Researcher: The target is protease synthase and sporulation negative regulatory protein PAI 1.

Target sequence: MFFVRTAMEADIPAVCSLLAETWHVTYDEILGPEKVETIVNSWLSPEAMLRRLRRPHGEFLVADSGTMIGGMAFAAPDKDNAETVNLSQLYVLPGFQRQGIGEQLFAEIETCFPNAKRLALEVVPQNAPAIRFYEAHGMREVGRHNECGAPNSGIPAIRMEKELANV

Starting minibinder sequence: MKIVVIVDSAEVRVRLDIVKRSEDGRLVVYVAARFRNYSTGEDFIFVGLIPVEDLEDVLKLVKELLKALERGDYKEALEILKRIKEYVQ

Here is the predicted structure of the unmutated complex.
């Protein structure tokens, strides 16, 4: 069984491996394998993960079985609006996606930010399984743009939001 | 049980769960904790398993942790977390 916990620096190699595998499976047909590999080596590098782990007020979670890392999530308050938390990563290894790991990670993120009123994320329109997952958990589409992940990325994104009942 | 305390100078996150250990089927306490003091740069993090027999002692320390955080005594809060870590196997 998997348990959600705070990530440590020692988890970064396993997280990077998880992200590389999961991104190729999810996005190769959408973005092309060469663009995915470029992103894996930049946005999802060990250095990028260490920055996320050190992000002030951020929450970097892993799903741990005792022998392996099966999932990860990262969220942090928006730099310009502390009432909004951006869930920028939520990924589960393909072989473990039907075991409730994504639900555990999402539920944990929803309760990590007592000062937040809203959870927000971005998802590519072609990732229908992810969109269905987020809709099932109360997220709704509020807009679209073409700069998913970084300014000038050219990657389509749906912005989804959910109100949080944190008190 | 999850505790999240976020203030301008410090952030504490503690999670305690009762889990069944796969090796022998016994109940244990899973603990994950992180203490950050943004004014000093301290970043103390640990995870581990605590015997369920020690849960009462650990909960007393969690109560003391909450009192220290309420007073803004972050040095004491960190020391309490280090004492909780001493229960990790």

Modeller: All structures and binding outcomes here are computational estimates, and none has been measured.

Researcher: What happens in the first round, with Lys2Glu and Ile45Thr in the binder's first and fourth strands?

Modeller: The pair is strongly disfavored by the calculation. Originally, Lys2 forms a salt bridge with target Glu108 and a hydrogen bond with target Thr111, while Ile45 rests against target Met8. The variant has no reliable bound arrangement. Glutamate may repel Glu108, and threonine offers less hydrophobic surface, but their effects cannot be separated. The starting design remains the parent sequence, on which the next round builds.

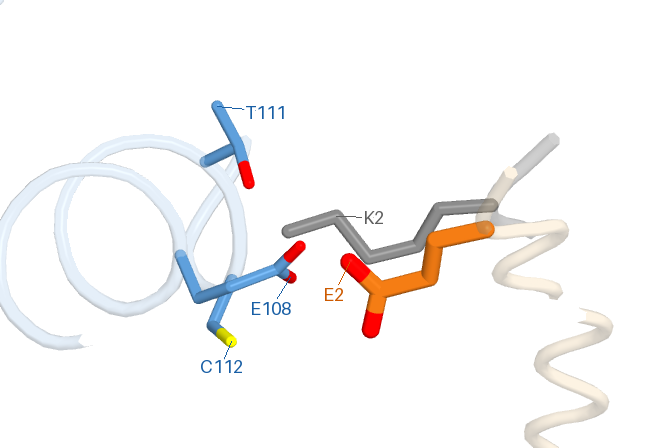
Lys2Glu near target Glu108, Thr111 and Cys112, with the old side chain gray, the new one orange and target residues blue. Each close-up shows one of several predicted models, with close polar atoms joined by dashes; the text counts only contacts that most of the models share.

Researcher: How about Ile6Phe, Arg13Trp and Tyr30Ile, across the first three strands?

Modeller: That gives a far poorer predicted binder, so it is dropped. In the parent sequence, Ile6 touches target Pro114 and Tyr30 touches target Arg5. Arg13 pairs with target Glu59 and hydrogen-bonds to the backbone of target Cys112. The variant cannot be placed with confidence. Tryptophan cannot replace that salt bridge, which is one plausible cause.

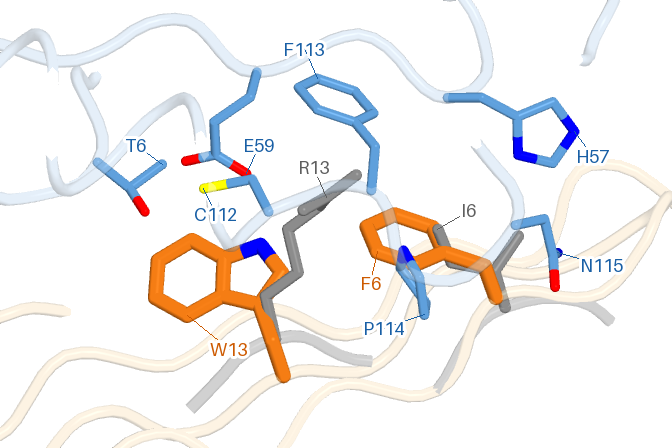
Arg13Trp and Ile6Phe overlaid on the earlier pose, near target Glu59, Cys112 and Pro114.

Researcher: And Arg15Ala in the second strand with Ala32Glu in the third?

Modeller: The calculation heavily disfavors them, and neither is kept. Arg15 normally reaches target Glu108 and the backbone of target Val4, while Ala32 only grazes target Arg5 and Thr6. No dependable complex emerges. Alanine gives up the salt bridge, and glutamate may be too large for position 32.

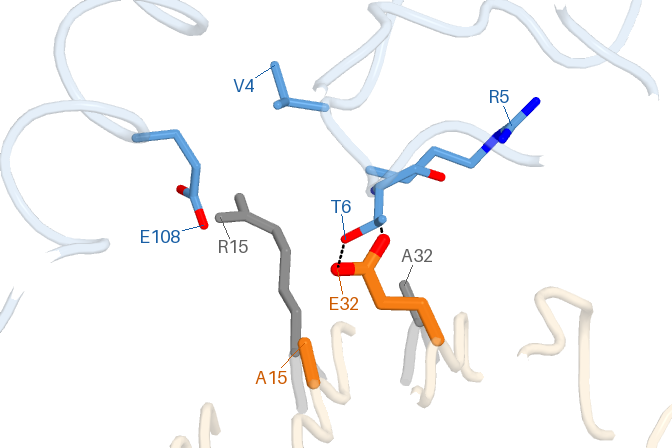
Ala32Glu and Arg15Ala with target Val4, Arg5, Thr6 and Glu108.

Researcher: What about Arg13Trp with Arg34Ile and Arg36Tyr in the third strand?

Modeller: This is a much poorer predicted binder, and the parent sequence stands. Arg34 donates a hydrogen bond to the target backbone at Leu53, as Arg36 does at Arg54 and Arg55. Arginine's long reach and polar tip suit backbone carbonyls. Losing these links along with Arg13's may explain why the variant finds no convincing placement.

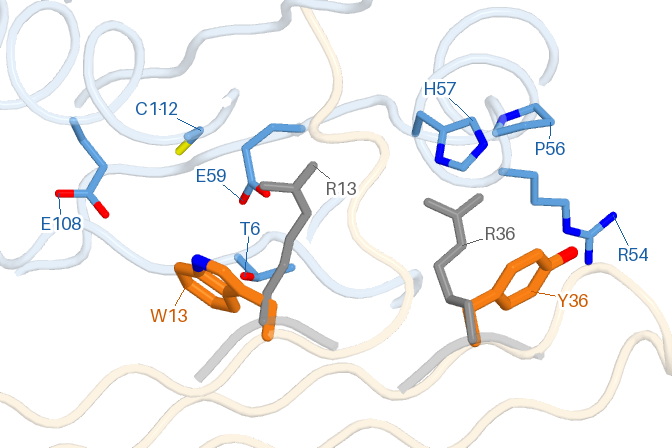
Arg13Trp and Arg36Tyr overlaid on the earlier pose, near target Arg54, Glu59 and Cys112.

Researcher: How do Val7Glu, in the first strand, and Arg13Glu fare?

Modeller: They are strongly disfavored by the calculation and discarded. Val7 only brushes target His57, whereas Arg13 complements target Glu59. The new contacts are uncertain, but reversing the charge at position 13 would probably turn attraction into repulsion.

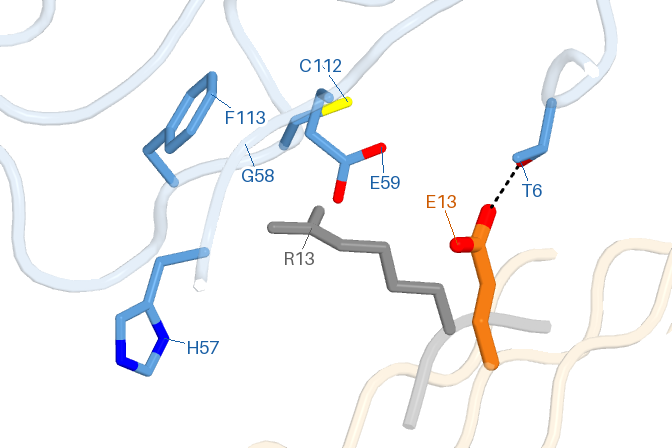
Arg13Glu with target His57, Glu59, Cys112 and Phe113.

Researcher: What does Ile6Val do alone?

Modeller: It makes a better predicted binder and enters the parent sequence. Valine lies against target Pro114 just as isoleucine does. It is one carbon smaller and keeps the branching that suits a strand, though the contacts do not explain the gain.

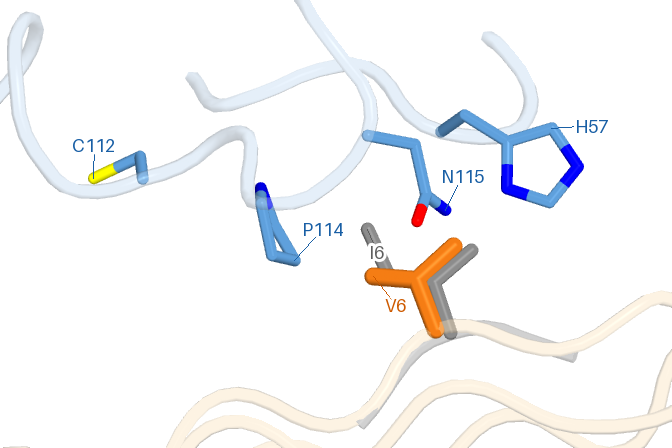
Ile6Val with target His57, Cys112, Pro114 and Asn115.

Researcher: And Tyr30Arg with Glu53Lys, in the binder's first helix?

Modeller: The calculation favors the pair, and both carry forward. Tyr30 by now rests against target Phe3. Arginine keeps that contact and adds a hydrogen bond to the backbone of target Met1, while Val6's backbone gains one to target Asn115. Binder position 53 makes no lasting contact before or after. Arg30 offers the more visible explanation, but its effect is not isolated.

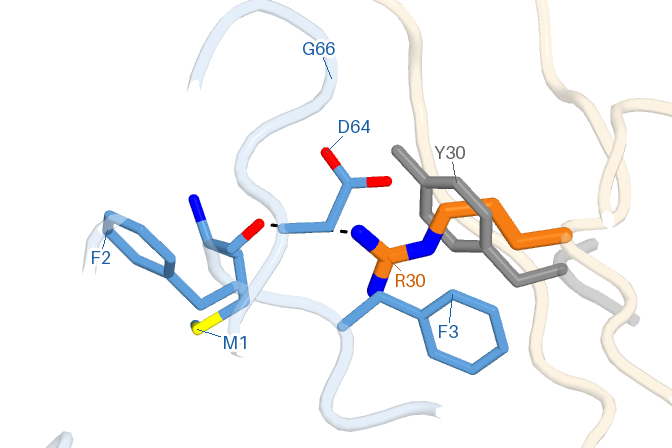
Tyr30Arg with target Met1, Phe2 and Phe3.

Researcher: What comes of Arg13Trp with the loop substitution Tyr38Phe?

Modeller: A far poorer predicted binder results, and neither stays. Tyr38 lies against target Pro56 and His57 and hydrogen-bonds to the latter's backbone. Phenylalanine lacks its hydroxyl, and tryptophan again removes the partner of target Glu59. No trustworthy complex appears, as in every variant so far that replaces Arg13, though none replaces it alone.

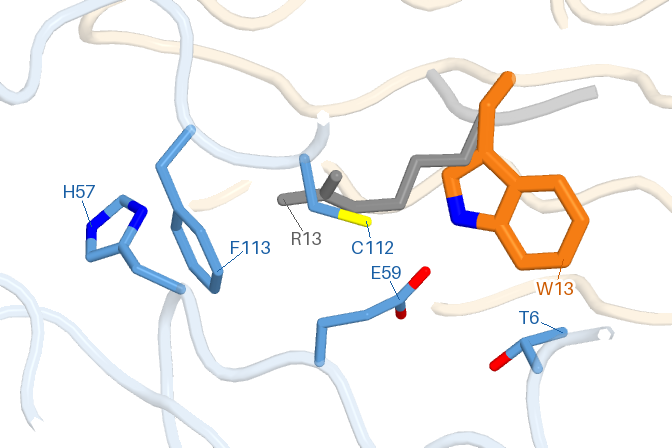
Arg13Trp overlaid on the earlier pose, near target His57, Glu59 and Cys112.

Researcher: How about Arg34Thr with Phe46Gln, in the fourth strand?

Modeller: These are sharply disfavored by the calculation and left behind. The bound arrangement is unresolved, but threonine is probably too short for Arg34's hydrogen bond to target Leu53. Phe46 hardly meets target Met8, so any cost from glutamine might arise within the binder's own fold.

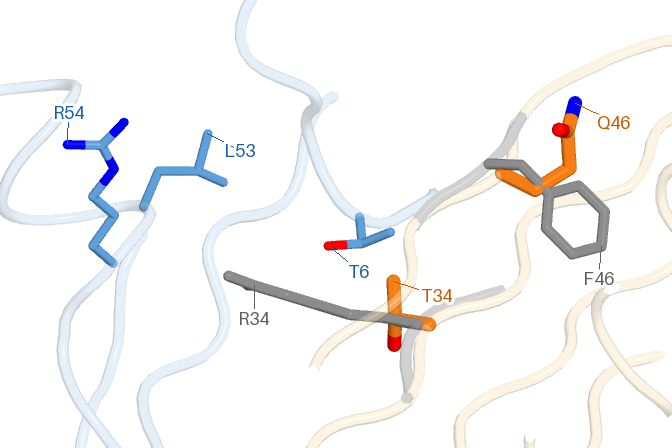
Arg34Thr and Phe46Gln overlaid on the earlier pose, with target Thr6, Leu53 and Arg54.

Researcher: What about Val31Ser, in the third strand?

Modeller: It is favored by the calculation and joins the parent sequence. Both the hydrophobic valine and the smaller, polar serine only skim target Phe3. Elsewhere, Lys2 loses its hydrogen bond to the backbone of target Glu108 and its packing against target Thr111. These changes do not account for the improvement.

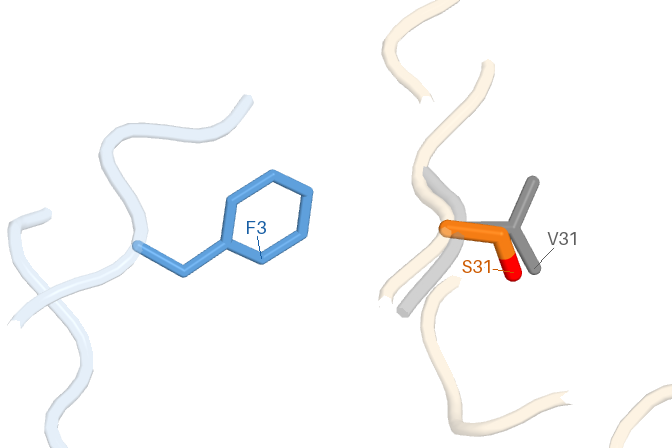
Val31Ser beside target Phe3.

Researcher: And Arg36Gln by itself?

Modeller: That makes a much poorer predicted binder, so arginine stays. Arg36 hydrogen-bonds to the target backbone at Arg54 and Arg55, while glutamine holds no steady contact. Glutamine can donate hydrogen bonds too, which suggests that this site needs arginine's length, its charge, or both.

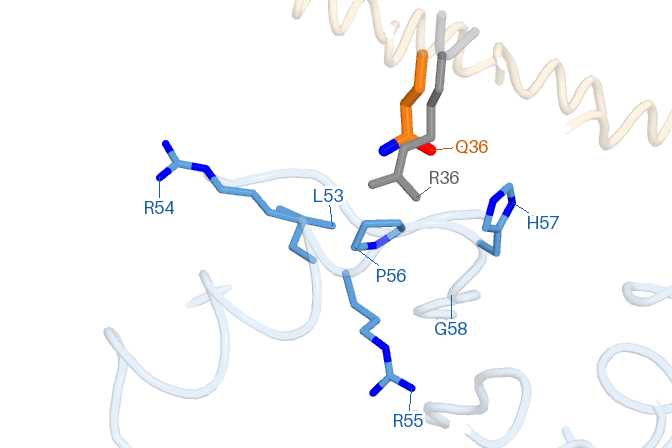
Arg36Gln with target Arg54, Arg55, Pro56 and Gly58.

Researcher: What happens with Val19Ala and Ser22Glu in the second strand, plus Leu66Arg in the first helix?

Modeller: Together they give a better predicted binder, and all three are kept. Val19 touches target Met1 at this stage, and the shorter alanine loses that contact. Binder positions 22 and 66 have no persistent target contact in either form, while binder Val4 gains one with target Cys112. The binder may settle differently, but no single substitution can take the credit.

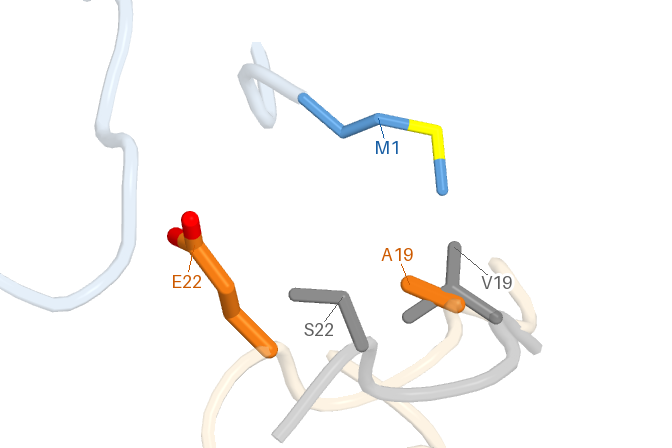
Val19Ala and Ser22Glu with target Met1.

Researcher: How do Arg21Met in the second strand and Leu55Phe and Glu70Lys in the first helix fare?

Modeller: Predicted binding is about the same, so the parent sequence is unchanged. None of these positions engages the target consistently before or after, which fits the result.

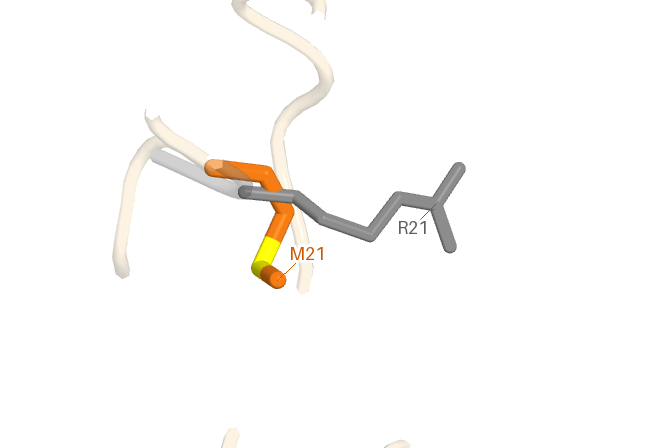
Arg21Met, with no target residue close enough to draw.

Researcher: And Arg21Met alone?

Modeller: The calculation is again essentially indifferent, and the substitution is not adopted. Neither the charged arginine nor the hydrophobic methionine finds a steady partner on the target.

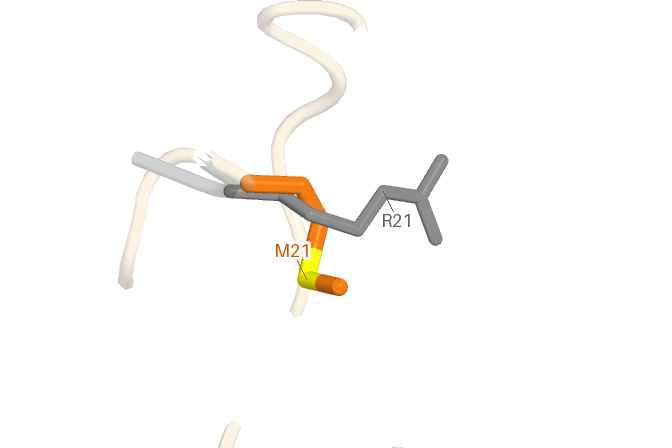
Arg21Met, with no target residue within drawing range.

Researcher: What about Arg21Met with Leu27Glu, in the third strand?

Modeller: This pair is favored by the calculation and carried forward. Met21 now nestles against target Met1 and Phe3, suitable neighbors for a flexible hydrophobic side chain. Position 27 still has no lasting target contact. Along the first strand, Val6 gains contact with target Cys112, and Asp8 hydrogen-bonds to target His57 and touches target Pro114. Meanwhile, binder Val4 leaves Cys112, and Lys2 loses its packing against target Glu108 and its hydrogen bond to target Thr111. Since Arg21Met alone changes little, Leu27Glu makes the difference here, perhaps by shifting how the binder sits. Whether it would help without Met21 is unknown.

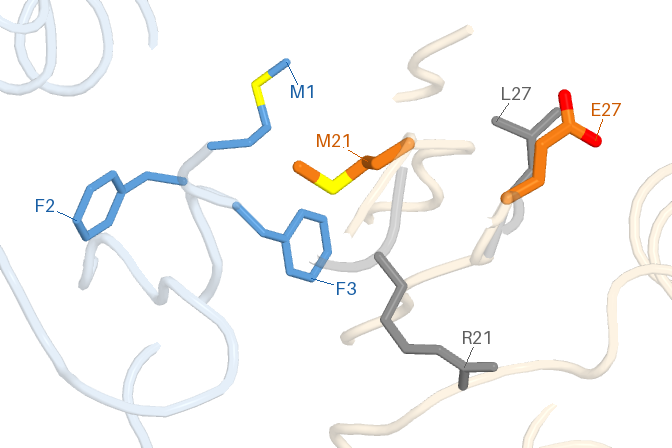
Arg21Met and Leu27Glu near target Met1, Phe2 and Phe3, with the old binder overlaid on the new pose.

Researcher: What does Arg34Leu do?

Modeller: It yields a poorer predicted binder and is dropped. Leucine keeps arginine's contact with target Thr6 but loses both the packing and the backbone hydrogen bond at target Leu53. Arg36 trades its bond to target Gly58 for one to Leu53, while Arg13 bonds to Gly58 and stops packing against target Glu59 and Phe113. Hydrophobic contact apparently cannot replace Arg34's polar tip, even with these adjustments.

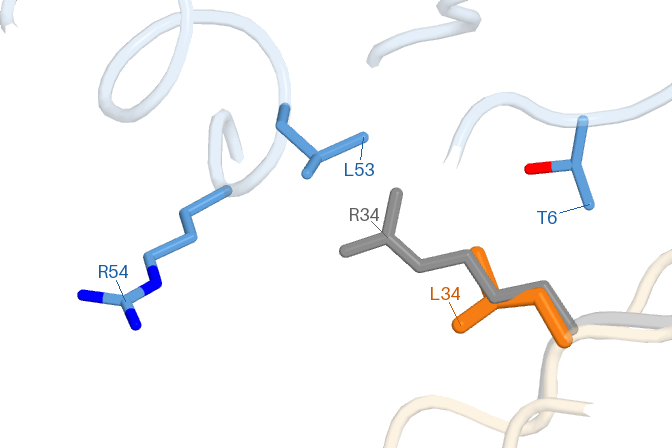
Arg34Leu with target Thr6, Leu53 and Arg54.

Researcher: And Ala10Gly, in the loop between the first two strands?

Modeller: It leaves predicted binding roughly level and is not kept. Either residue only grazes target His57. Asp8 no longer rests against target Pro114, nor Arg13 against target Glu59, with little apparent cost.

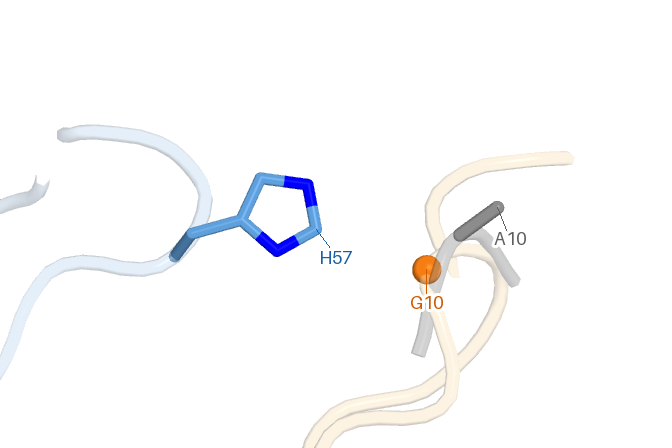
Ala10Gly beside target His57.

Researcher: Which design is best overall?

Modeller: It is the parent sequence carrying Ile6Val, Val19Ala, Arg21Met, Ser22Glu, Leu27Glu, Tyr30Arg, Val31Ser, Glu53Lys and Leu66Arg. It is a far better predicted binder than the start, with a confidently modelled interface.

Final sequence: MKIVVVVDSAEVRVRLDIAKMEEDGREVVRSAARFRNYSTGEDFIFVGLIPVKDLEDVLKLVKELRKALERGDYKEALEILKRIKEYVQ

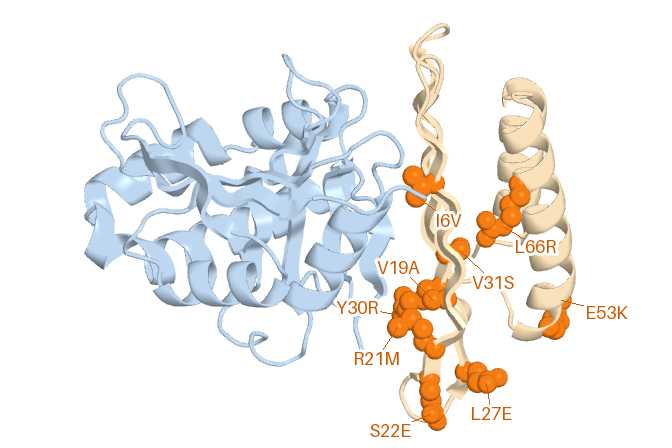
The final complex, with the target pale blue, the binder pale orange and side chains that differ from the start as orange spheres.

Researcher: What does this target want from a binder?

Modeller: The predictions favor a sheet presenting arginines to the target's acidic side chains and exposed backbone. In the final model, Arg13, Arg15 and Arg36 pair with target Glu59, and Lys2 and Arg15 with target Glu108. Arg34 and Arg36 bond to the target backbone at Leu53, Arg55 and Gly58. Single substitutions support those two arginines directly, while the evidence for Lys2, Arg13, Arg15 and Tyr38, which meets target Pro56 and His57, comes from combined changes.

Around these, the predictions favor well-fitted nonpolar contacts: Val6 at target Cys112, Ile45 and Val47 at target Met8, and Ala19, Met21, Ala32 and the long Arg30 side chain around target Phe3. Met21 is favored in company with Glu27, so positions outside the interface deserve attention too. The changes to avoid are shortening or neutralizing the interface arginines and, less certainly, placing acids at binder positions 2 and 13 or tryptophan at 13.